The target is a DUF4926 domain-containing protein from Cytophagaceae: MKIPLYKQVALLKDYPEEGLRAGDVVTTVEFLESPTPGVPNGYYVEAFDALGKTIAVFIVYETDIEALTHKDVLTRRTLETA

The starting binder is a nanobody (VHH): EVQLLESGGGEVQPGGSLRLSCAASGFTLSTYSMSWYRQAPGKQREWVSHIRRNGRTFYAESVKGRFTISRDNAKNTLYLQMSSLRAEDTAVYYCARYDEITFDPDAVWGQGTLVTVKP

Folding the sequences together gives this model.
């Protein structure tokens, strides 16, 4: 398990069905160990809006997320509705 | 062949209830995780609810406390029980199948069922 649970991470790719893009921040909520050699492990992640309301819960590959560091700053992105 | 078929949509008054069904064929529903999504006219599709293989459930905040996702493994059918319906719940509702083993991000989608909450 590369990243601890209940940690904020950046998405490295887009998830259009969840309304999310690369660079958006989500929280790890469960680790899924891959049963298949060569396939990365997975995480269930929870995405929140800026007011703390759940937007989505979905699976990502461990290789498609990245831990935040002290070199990162957050910016505002407004969700699209169409 | 793998298929998902939604039903149970219709017109309802505000505050009313509906139960949507998603009949699965060509696979065993309980071996996958399942979601409901919805799409209102002119809007982006949005996630509504998710049920894991182990039965754990999750909800978008906008439906929490009003909607309940469930499944009947004997009938190979996913459900969404909707209550306290509001005008903003008007949408085409889709079920989607995801694989917790391969983590494949590409879902299998149904064709949708329309829910209209009258103003």
């Amino acid at each position: 398990m590369k990243i601890p649970l209940y940690k904020q991470v950046a998405l490295l790719k887009d998830y259009p069905e969840e309304g999310l893009r690369a660079g958006d921040v989500v929280t790890t909520v469960e680790f899924l160990e891959s049963p298949t050699p060569g396939v990365p492990n997975g995480y269930y992640v929870e995405a929140f809006d800026a007011l703390g309301k759940t937007i989505a819960v979905f699976i990502v590959y461990e290789t498609d997320i990245e831990a935040l560091t002290h070199k990162d700053v957050l910016t505002r992105r407004t969700l699209e509705t169409a | 062949e793998v298929q998902l078929l939604e039903s149970g949509g219709g017109e309802v008054q505000p505050g009313g209830s509906l139960r949507l069904s998603c009949a699965a064929s060509g696979f065993t529903l309980s071996t996958y995780s399942m979601s409901w999504y919805r799409q209102a006219p002119g809007k982006q599709r949005e996630w509504v609810s998710h049920i894991r293989r182990n039965g754990r459930t999750f909800y978008a905040e906008s439906v929490k406390g009003r909607f309940t996702i469930s499944r009947d493994n004997a009938k190979n059918t996913l459900y969404l029980q909707m209550s306290s319906l509001r005008a903003e719940d008007t949408a085409v509702y889709y079920c989607a199948r995801y694989d917790e083993i391969t983590f494949d991000p590409d879902a299998v989608w149904g064709q949708g069922t329309l829910v209209t909450v009258k103003p």

The site spans target strands carrying E30, L32, Y44 and much of I55 to Y61, neighbouring loops, and a helical patch at E17 and E18. The nanobody meets it with CDR2, CDR3 and part of its framework. Numbering is sequential along each chain and follows no antibody scheme. All structures and binding outcomes here are computed, and none comes from an experiment.

What does R52E, in the binder's CDR2, do to the starting design? It brings a large predicted loss. R52 forms a salt bridge with target E30 and rests against target Y44, whereas the variant cannot be placed reliably on the target. A glutamate facing E30 would probably turn attraction into repulsion. The starting design remains the current lead.

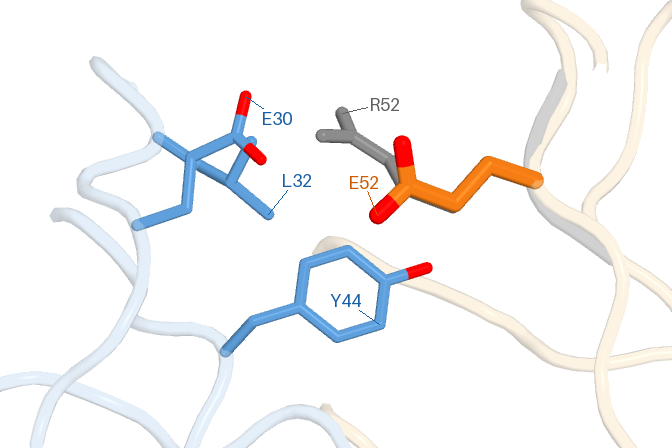
Binder mutation R52E, overlaid on the earlier design's pose, with the old side chain gray, the new one orange and target E30, L32 and Y44 blue. Only one of the repeated predictions is pictured each time, with dashes for its possible hydrogen bonds; the text follows the consensus of the predictions, so the two can differ.

How does an aromatic residue, R52Y, fare at the same position? It comes out far behind in the prediction, again without a dependable binding mode. Tyrosine could in principle lie against target Y44, but it cannot form the salt bridge to E30, which suggests that simply avoiding repulsion is not enough.

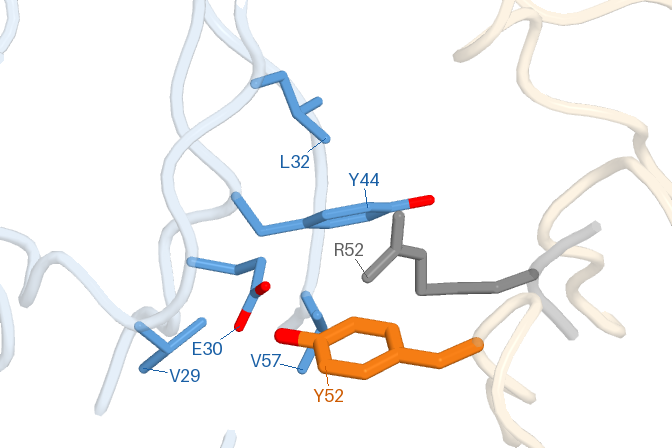
R52Y beside target E30, L32, Y44 and V57.

What follows from E100W in CDR3? The mutation is predicted to be strongly deleterious. Binder E100 lies against target Y44 and hydrogen-bonds to it, and with tryptophan there the complex becomes uncertain. Either the loss of that polar partner or the added bulk could be responsible.

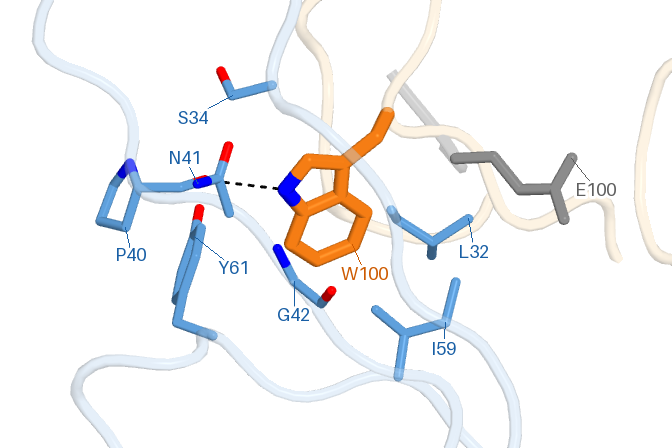
E100W with target L32, S34, I59 and Y61.

What happens when CDR3 takes two tyrosines, I101Y and T102Y? The predicted loss is large. In the current lead, I101 touches target P35, and the backbone of T102 hydrogen-bonds to target Y61. The variant has no trustworthy placement. Two rings may be hard to accommodate here, though their effects cannot be separated.

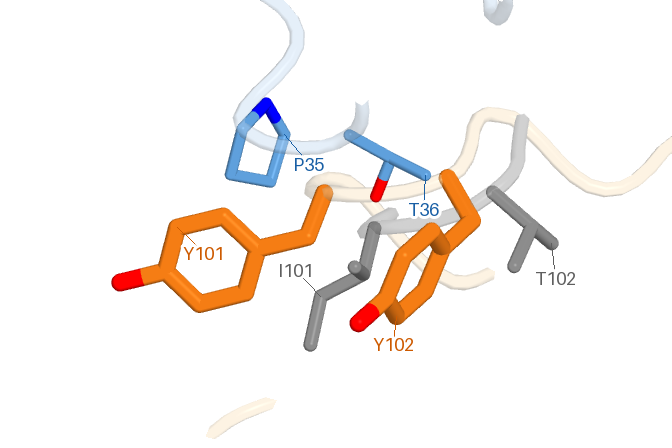
I101Y and T102Y near target P35 and T36.

How does the binder respond to S33A in CDR1, F58W in CDR2 and P105L in CDR3? This variant comes out ahead in the prediction and becomes the current lead. Binder position 33 only grazes target Y44, before and after. W58 keeps the phenylalanine's contact with target V57 and also reaches Y44, while L105 settles against target I59 and Y61, where proline only brushed Y61.

Nearby, the backbone hydrogen bond to target Y61 passes from binder T102 to F103. F103 loses its packing with target I59, as E100 does with Y44, and framework K43 gains a contact with target A82. Fuller hydrophobic coverage of the strands plausibly explains the gain, but no single mutation can be credited.

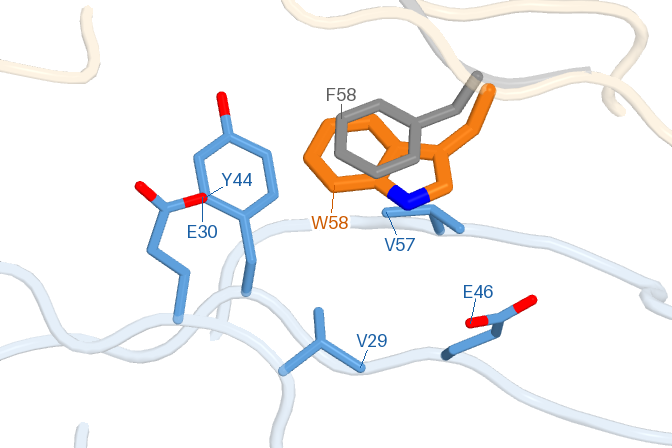
F58W with target E30, Y44, E46 and V57.

What about R53Y in CDR2 together with Y98V in CDR3? The pair gives a predicted gain, and both mutations are carried forward. Binder position 53 makes no lasting target contact in either form. Position 98 trades a faint touch on target E18 for one on I59, and binder E100 regains its packing against target Y44. These small shifts do not clearly explain the result.

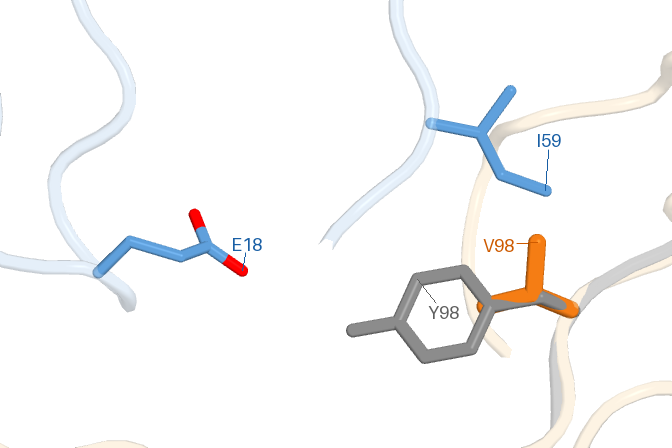
Y98V with target E18 and I59.

Where do H50W in CDR2 and I101F and L105M in CDR3 leave the design? They put it far behind the current lead in the prediction. W50 retains the histidine's hydrogen bond and packing with target Y44 and adds target F58 and I59. Position 101 still only skims target P35, M105 keeps target I59 and V60 but loses Y61, and binder F103 loses target V39. Crowding at position 50 or a looser CDR3 may be the cause, and the new contacts evidently do not guarantee a better design.

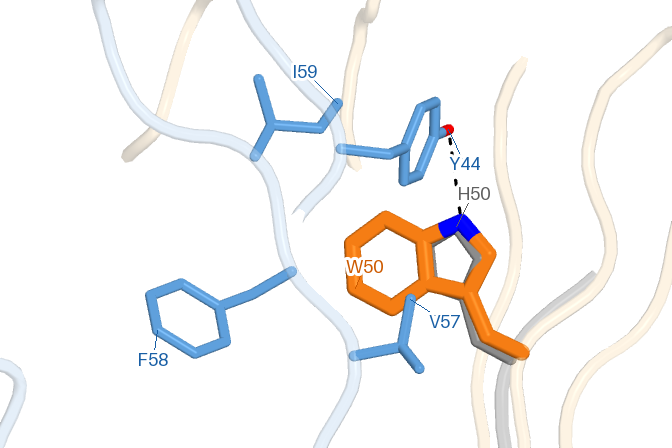
H50W beside target Y44, V57, F58 and I59.

And if H50W is paired with another CDR2 mutation, R56Y? A large predicted loss results. In the current lead, H50 hydrogen-bonds to target Y44, and R56 joins R52 in salt-bridging target E30. The variant finds no reliable orientation. Removing a positive charge may hurt, but H50W appears in both this variant and the previous one, so R56Y cannot be singled out.

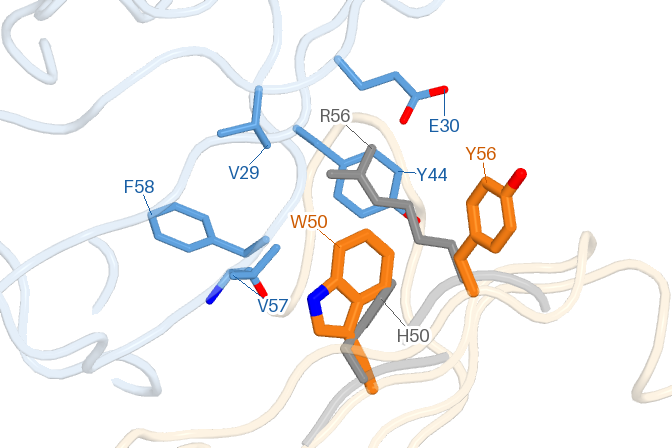
H50W and R56Y overlaid on the earlier design's pose, with target E30, Y44 and V57.

What comes of rewriting three consecutive CDR3 residues as I101E, T102Q and F103Y? The combination is predicted to be highly deleterious. Position 101 stays marginal to target P35, and Q102 takes over the backbone hydrogen bond to target Y61 from position 103. F103 lay against target L32 to S34 and V39 to G42. Of these, Y103 keeps only N41 and G42, shifting toward I59 and Y61. Binder E100 gains target I59, while W58 loses target Y44. The loop seems to settle less favorably, though any of the mutations could drive that.

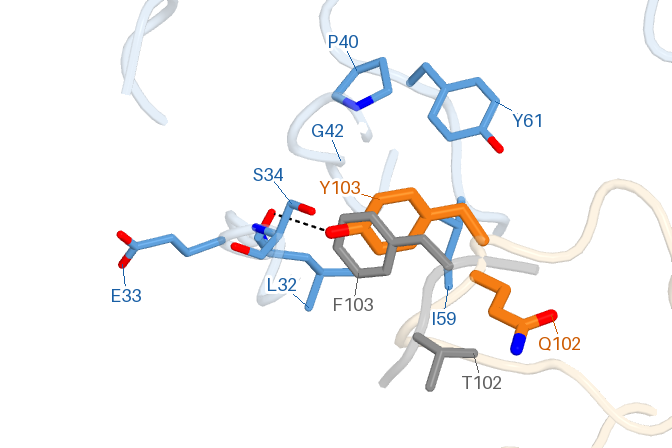
T102Q and F103Y among target L32, S34, G42, I59 and Y61.

How do R52M and Y59L, both in CDR2, compare with the current lead? They come out far behind in the prediction, with no dependable model of the complex. Binder Y59 had only a glancing contact with target T54. Methionine preserves much of arginine's length but cannot salt-bridge target E30, so the earlier single mutations make position 52 the likelier cause.

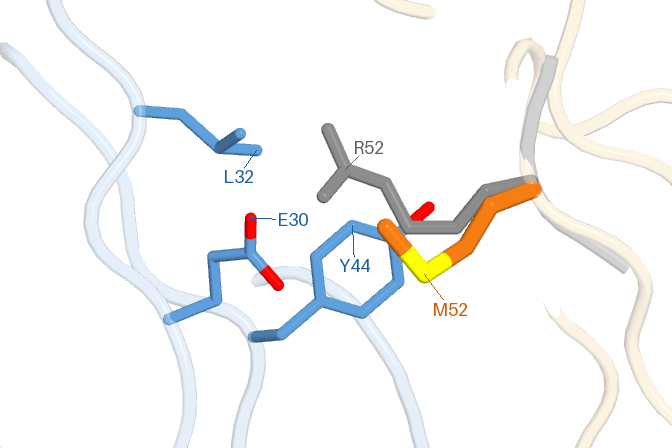
R52M overlaid on the earlier design's pose, near target E30, L32 and Y44.

What is the effect of W58F in CDR2 with V98D and F103L in CDR3? It is a large predicted loss, and the variant's placement is uncertain. The mutations shrink the ring that spanned target Y44 and V57, put a charge near hydrophobic target I59, and reduce the side chain lying against target L32 and the adjoining loop. This variant alone cannot show which matters most.

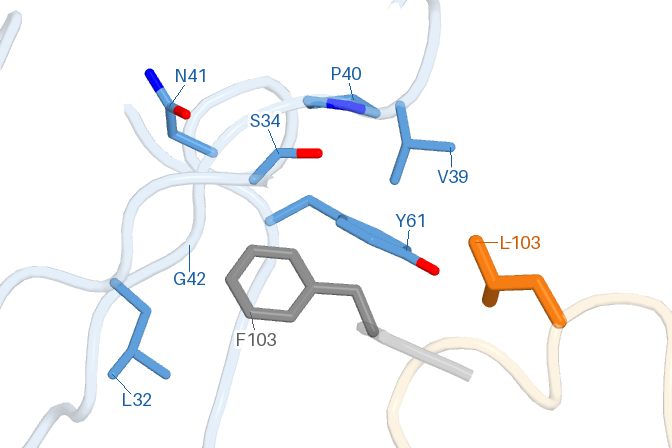
F103L overlaid on the earlier design's pose, with target L32, S34, N41 and Y61.

What does F103L do by itself? It is predicted to be beneficial and joins the current lead. Leucine keeps target L32, S34 and N41 and the backbone hydrogen bond to Y61, while giving up E33, V39, P40 and G42. Framework W47 also gains a hydrogen bond to the backbone of target V57, so the smaller side chain may let the binder seat better. The previous loss therefore probably involves W58F, V98D or their combination with leucine.

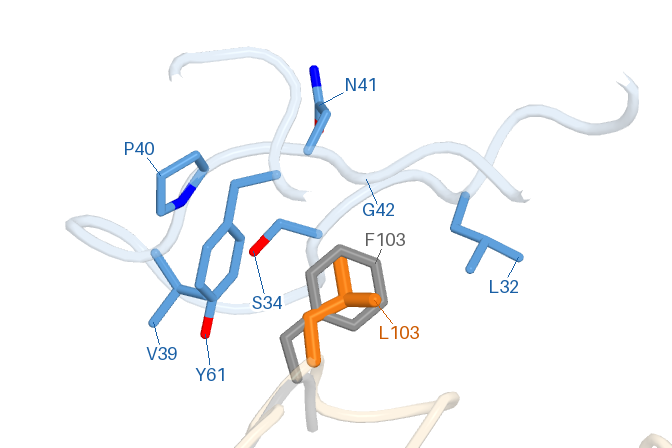
F103L among target L32, S34, V39, N41 and Y61.

How does CDR3 take E100M and L105Y? The pair is predicted to be strongly deleterious, leaving no credible binding geometry. Methionine lacks the carboxylate that suits E100 to hydrogen bonding with target Y44. Tyrosine puts a larger, rigid group where L105 fits against target I59, V60 and Y61. Either change could account for the result.

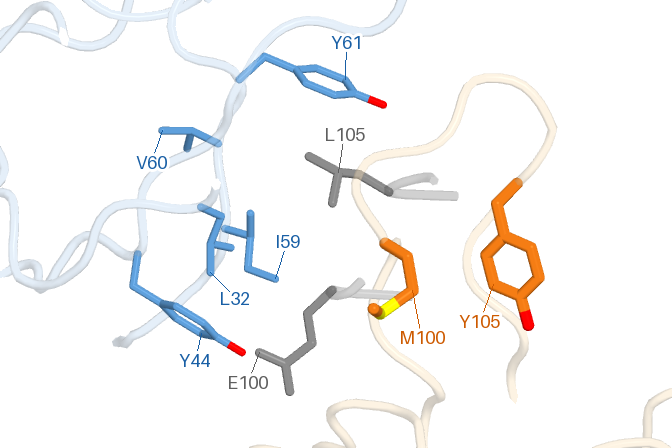
E100M and L105Y overlaid on the earlier design's pose, with target Y44, I59, V60 and Y61.

What if binder position 103 becomes polar, through L103N? The variant falls far behind in the prediction. Asparagine keeps target S34 and the backbone bond to Y61, and adds a hydrogen bond to the backbone of target P40, but loses L32 and N41. Binder W47 also loses its bond to target V57, and W58 its contact with Y44. Since leucine and asparagine are similar in size, hydrophobic character appears to matter more here than an extra hydrogen bond.

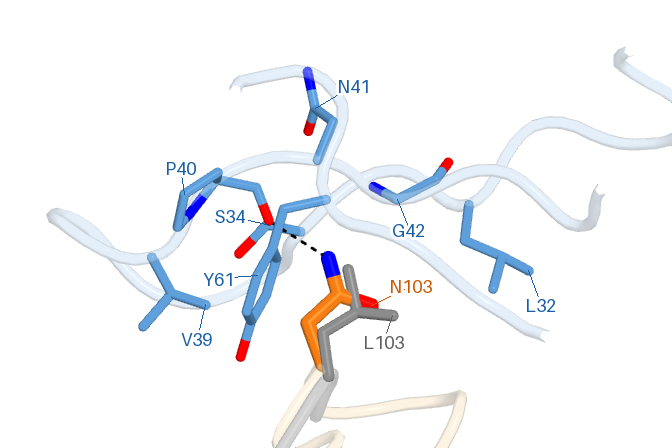
L103N with target L32, S34, P40, N41 and Y61.

What do R52I in CDR2 and I101W in CDR3 do together? They produce a large predicted loss, and no reliable complex emerges. I101 was only at the fringe of target P35, whereas R52 engaged both E30 and Y44. The missing salt bridge fits every other replacement of R52, although the tryptophan may contribute.

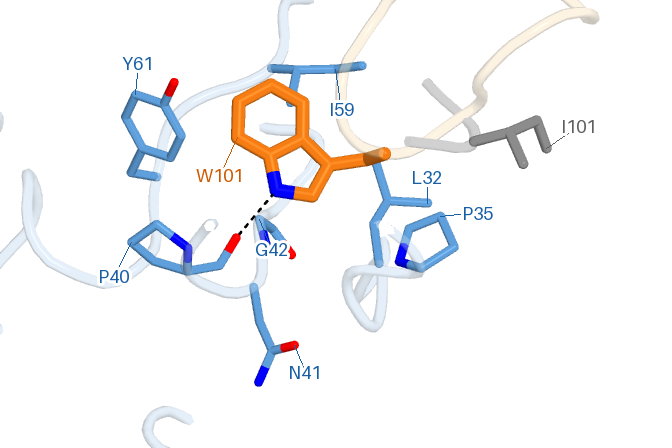
I101W with target L32, P35, P40 and Y61.

How does L105W in CDR3 fare alone? It comes out far behind in the prediction. Like leucine, tryptophan contacts target I59, V60 and Y61, and it adds a hydrogen bond to Y61. Elsewhere, however, binder W47 loses its bond to target V57 and W58 parts from target Y44. The bulky ring may fit locally while nudging the rest of the binder out of place.

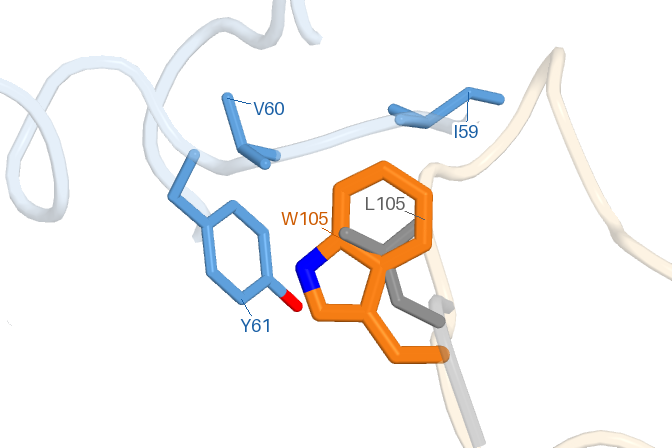
L105W beside target I59, V60 and Y61.

What does N54T in CDR2 do? It is predicted to be about neutral, and the current lead keeps its asparagine. Neither residue holds a steady contact with the target, which probably explains the indifference.

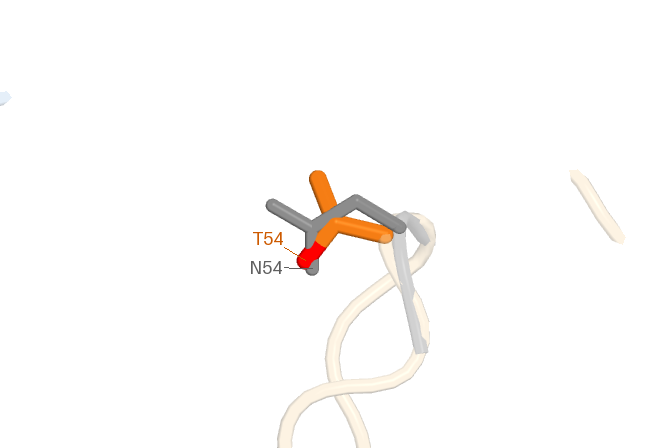
N54T, with no target residue near enough to be drawn.

The best design overall carries S33A, R53Y, F58W, Y98V, F103L and P105L. It comes out far ahead of the start in the prediction, with a confidently modelled interface.

Its sequence is: EVQLLESGGGEVQPGGSLRLSCAASGFTLSTYAMSWYRQAPGKQREWVSHIRYNGRTWYAESVKGRFTISRDNAKNTLYLQMSSLRAEDTAVYYCARVDEITLDLDAVWGQGTLVTVKP

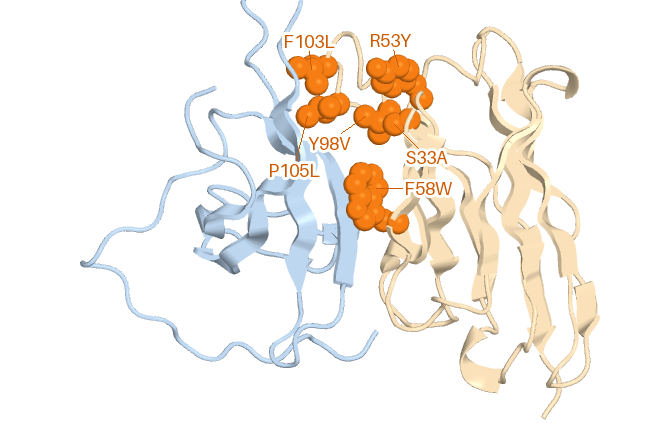
The final complex, with the target pale blue, the binder pale orange and side chains that differ from the start as orange spheres.

The predictions favor a binder that offers positive charge to target E30 and hydrogen-bond partners to target Y44. Binder R52 is the clearest case, since every variant replacing it suffers a large predicted loss. R56, H50 and E100 also look worth keeping, although only E100 is tested alone. Around this polar centre, the favored design places tryptophan at 58 against target Y44 and V57, leucine at 103 against target L32, S34 and N41, and leucine at 105 along target I59 to Y61. Framework contacts, untested by mutation, extend the interface: binder Y37 and W109 meet the helical patch, W47 and E61 cover target K53 to V57, and K43 and Q44 reach the target's C-terminal end.

The predictions argue against removing the charge at binder position 52, putting asparagine at 103, or placing tryptophan at 100 or 105. With less certainty, they also disfavor large aromatics at 50, 101 and 102. They tend to reward a snug hydrophobic fit that preserves the surrounding contacts over a new hydrogen bond gained at their expense.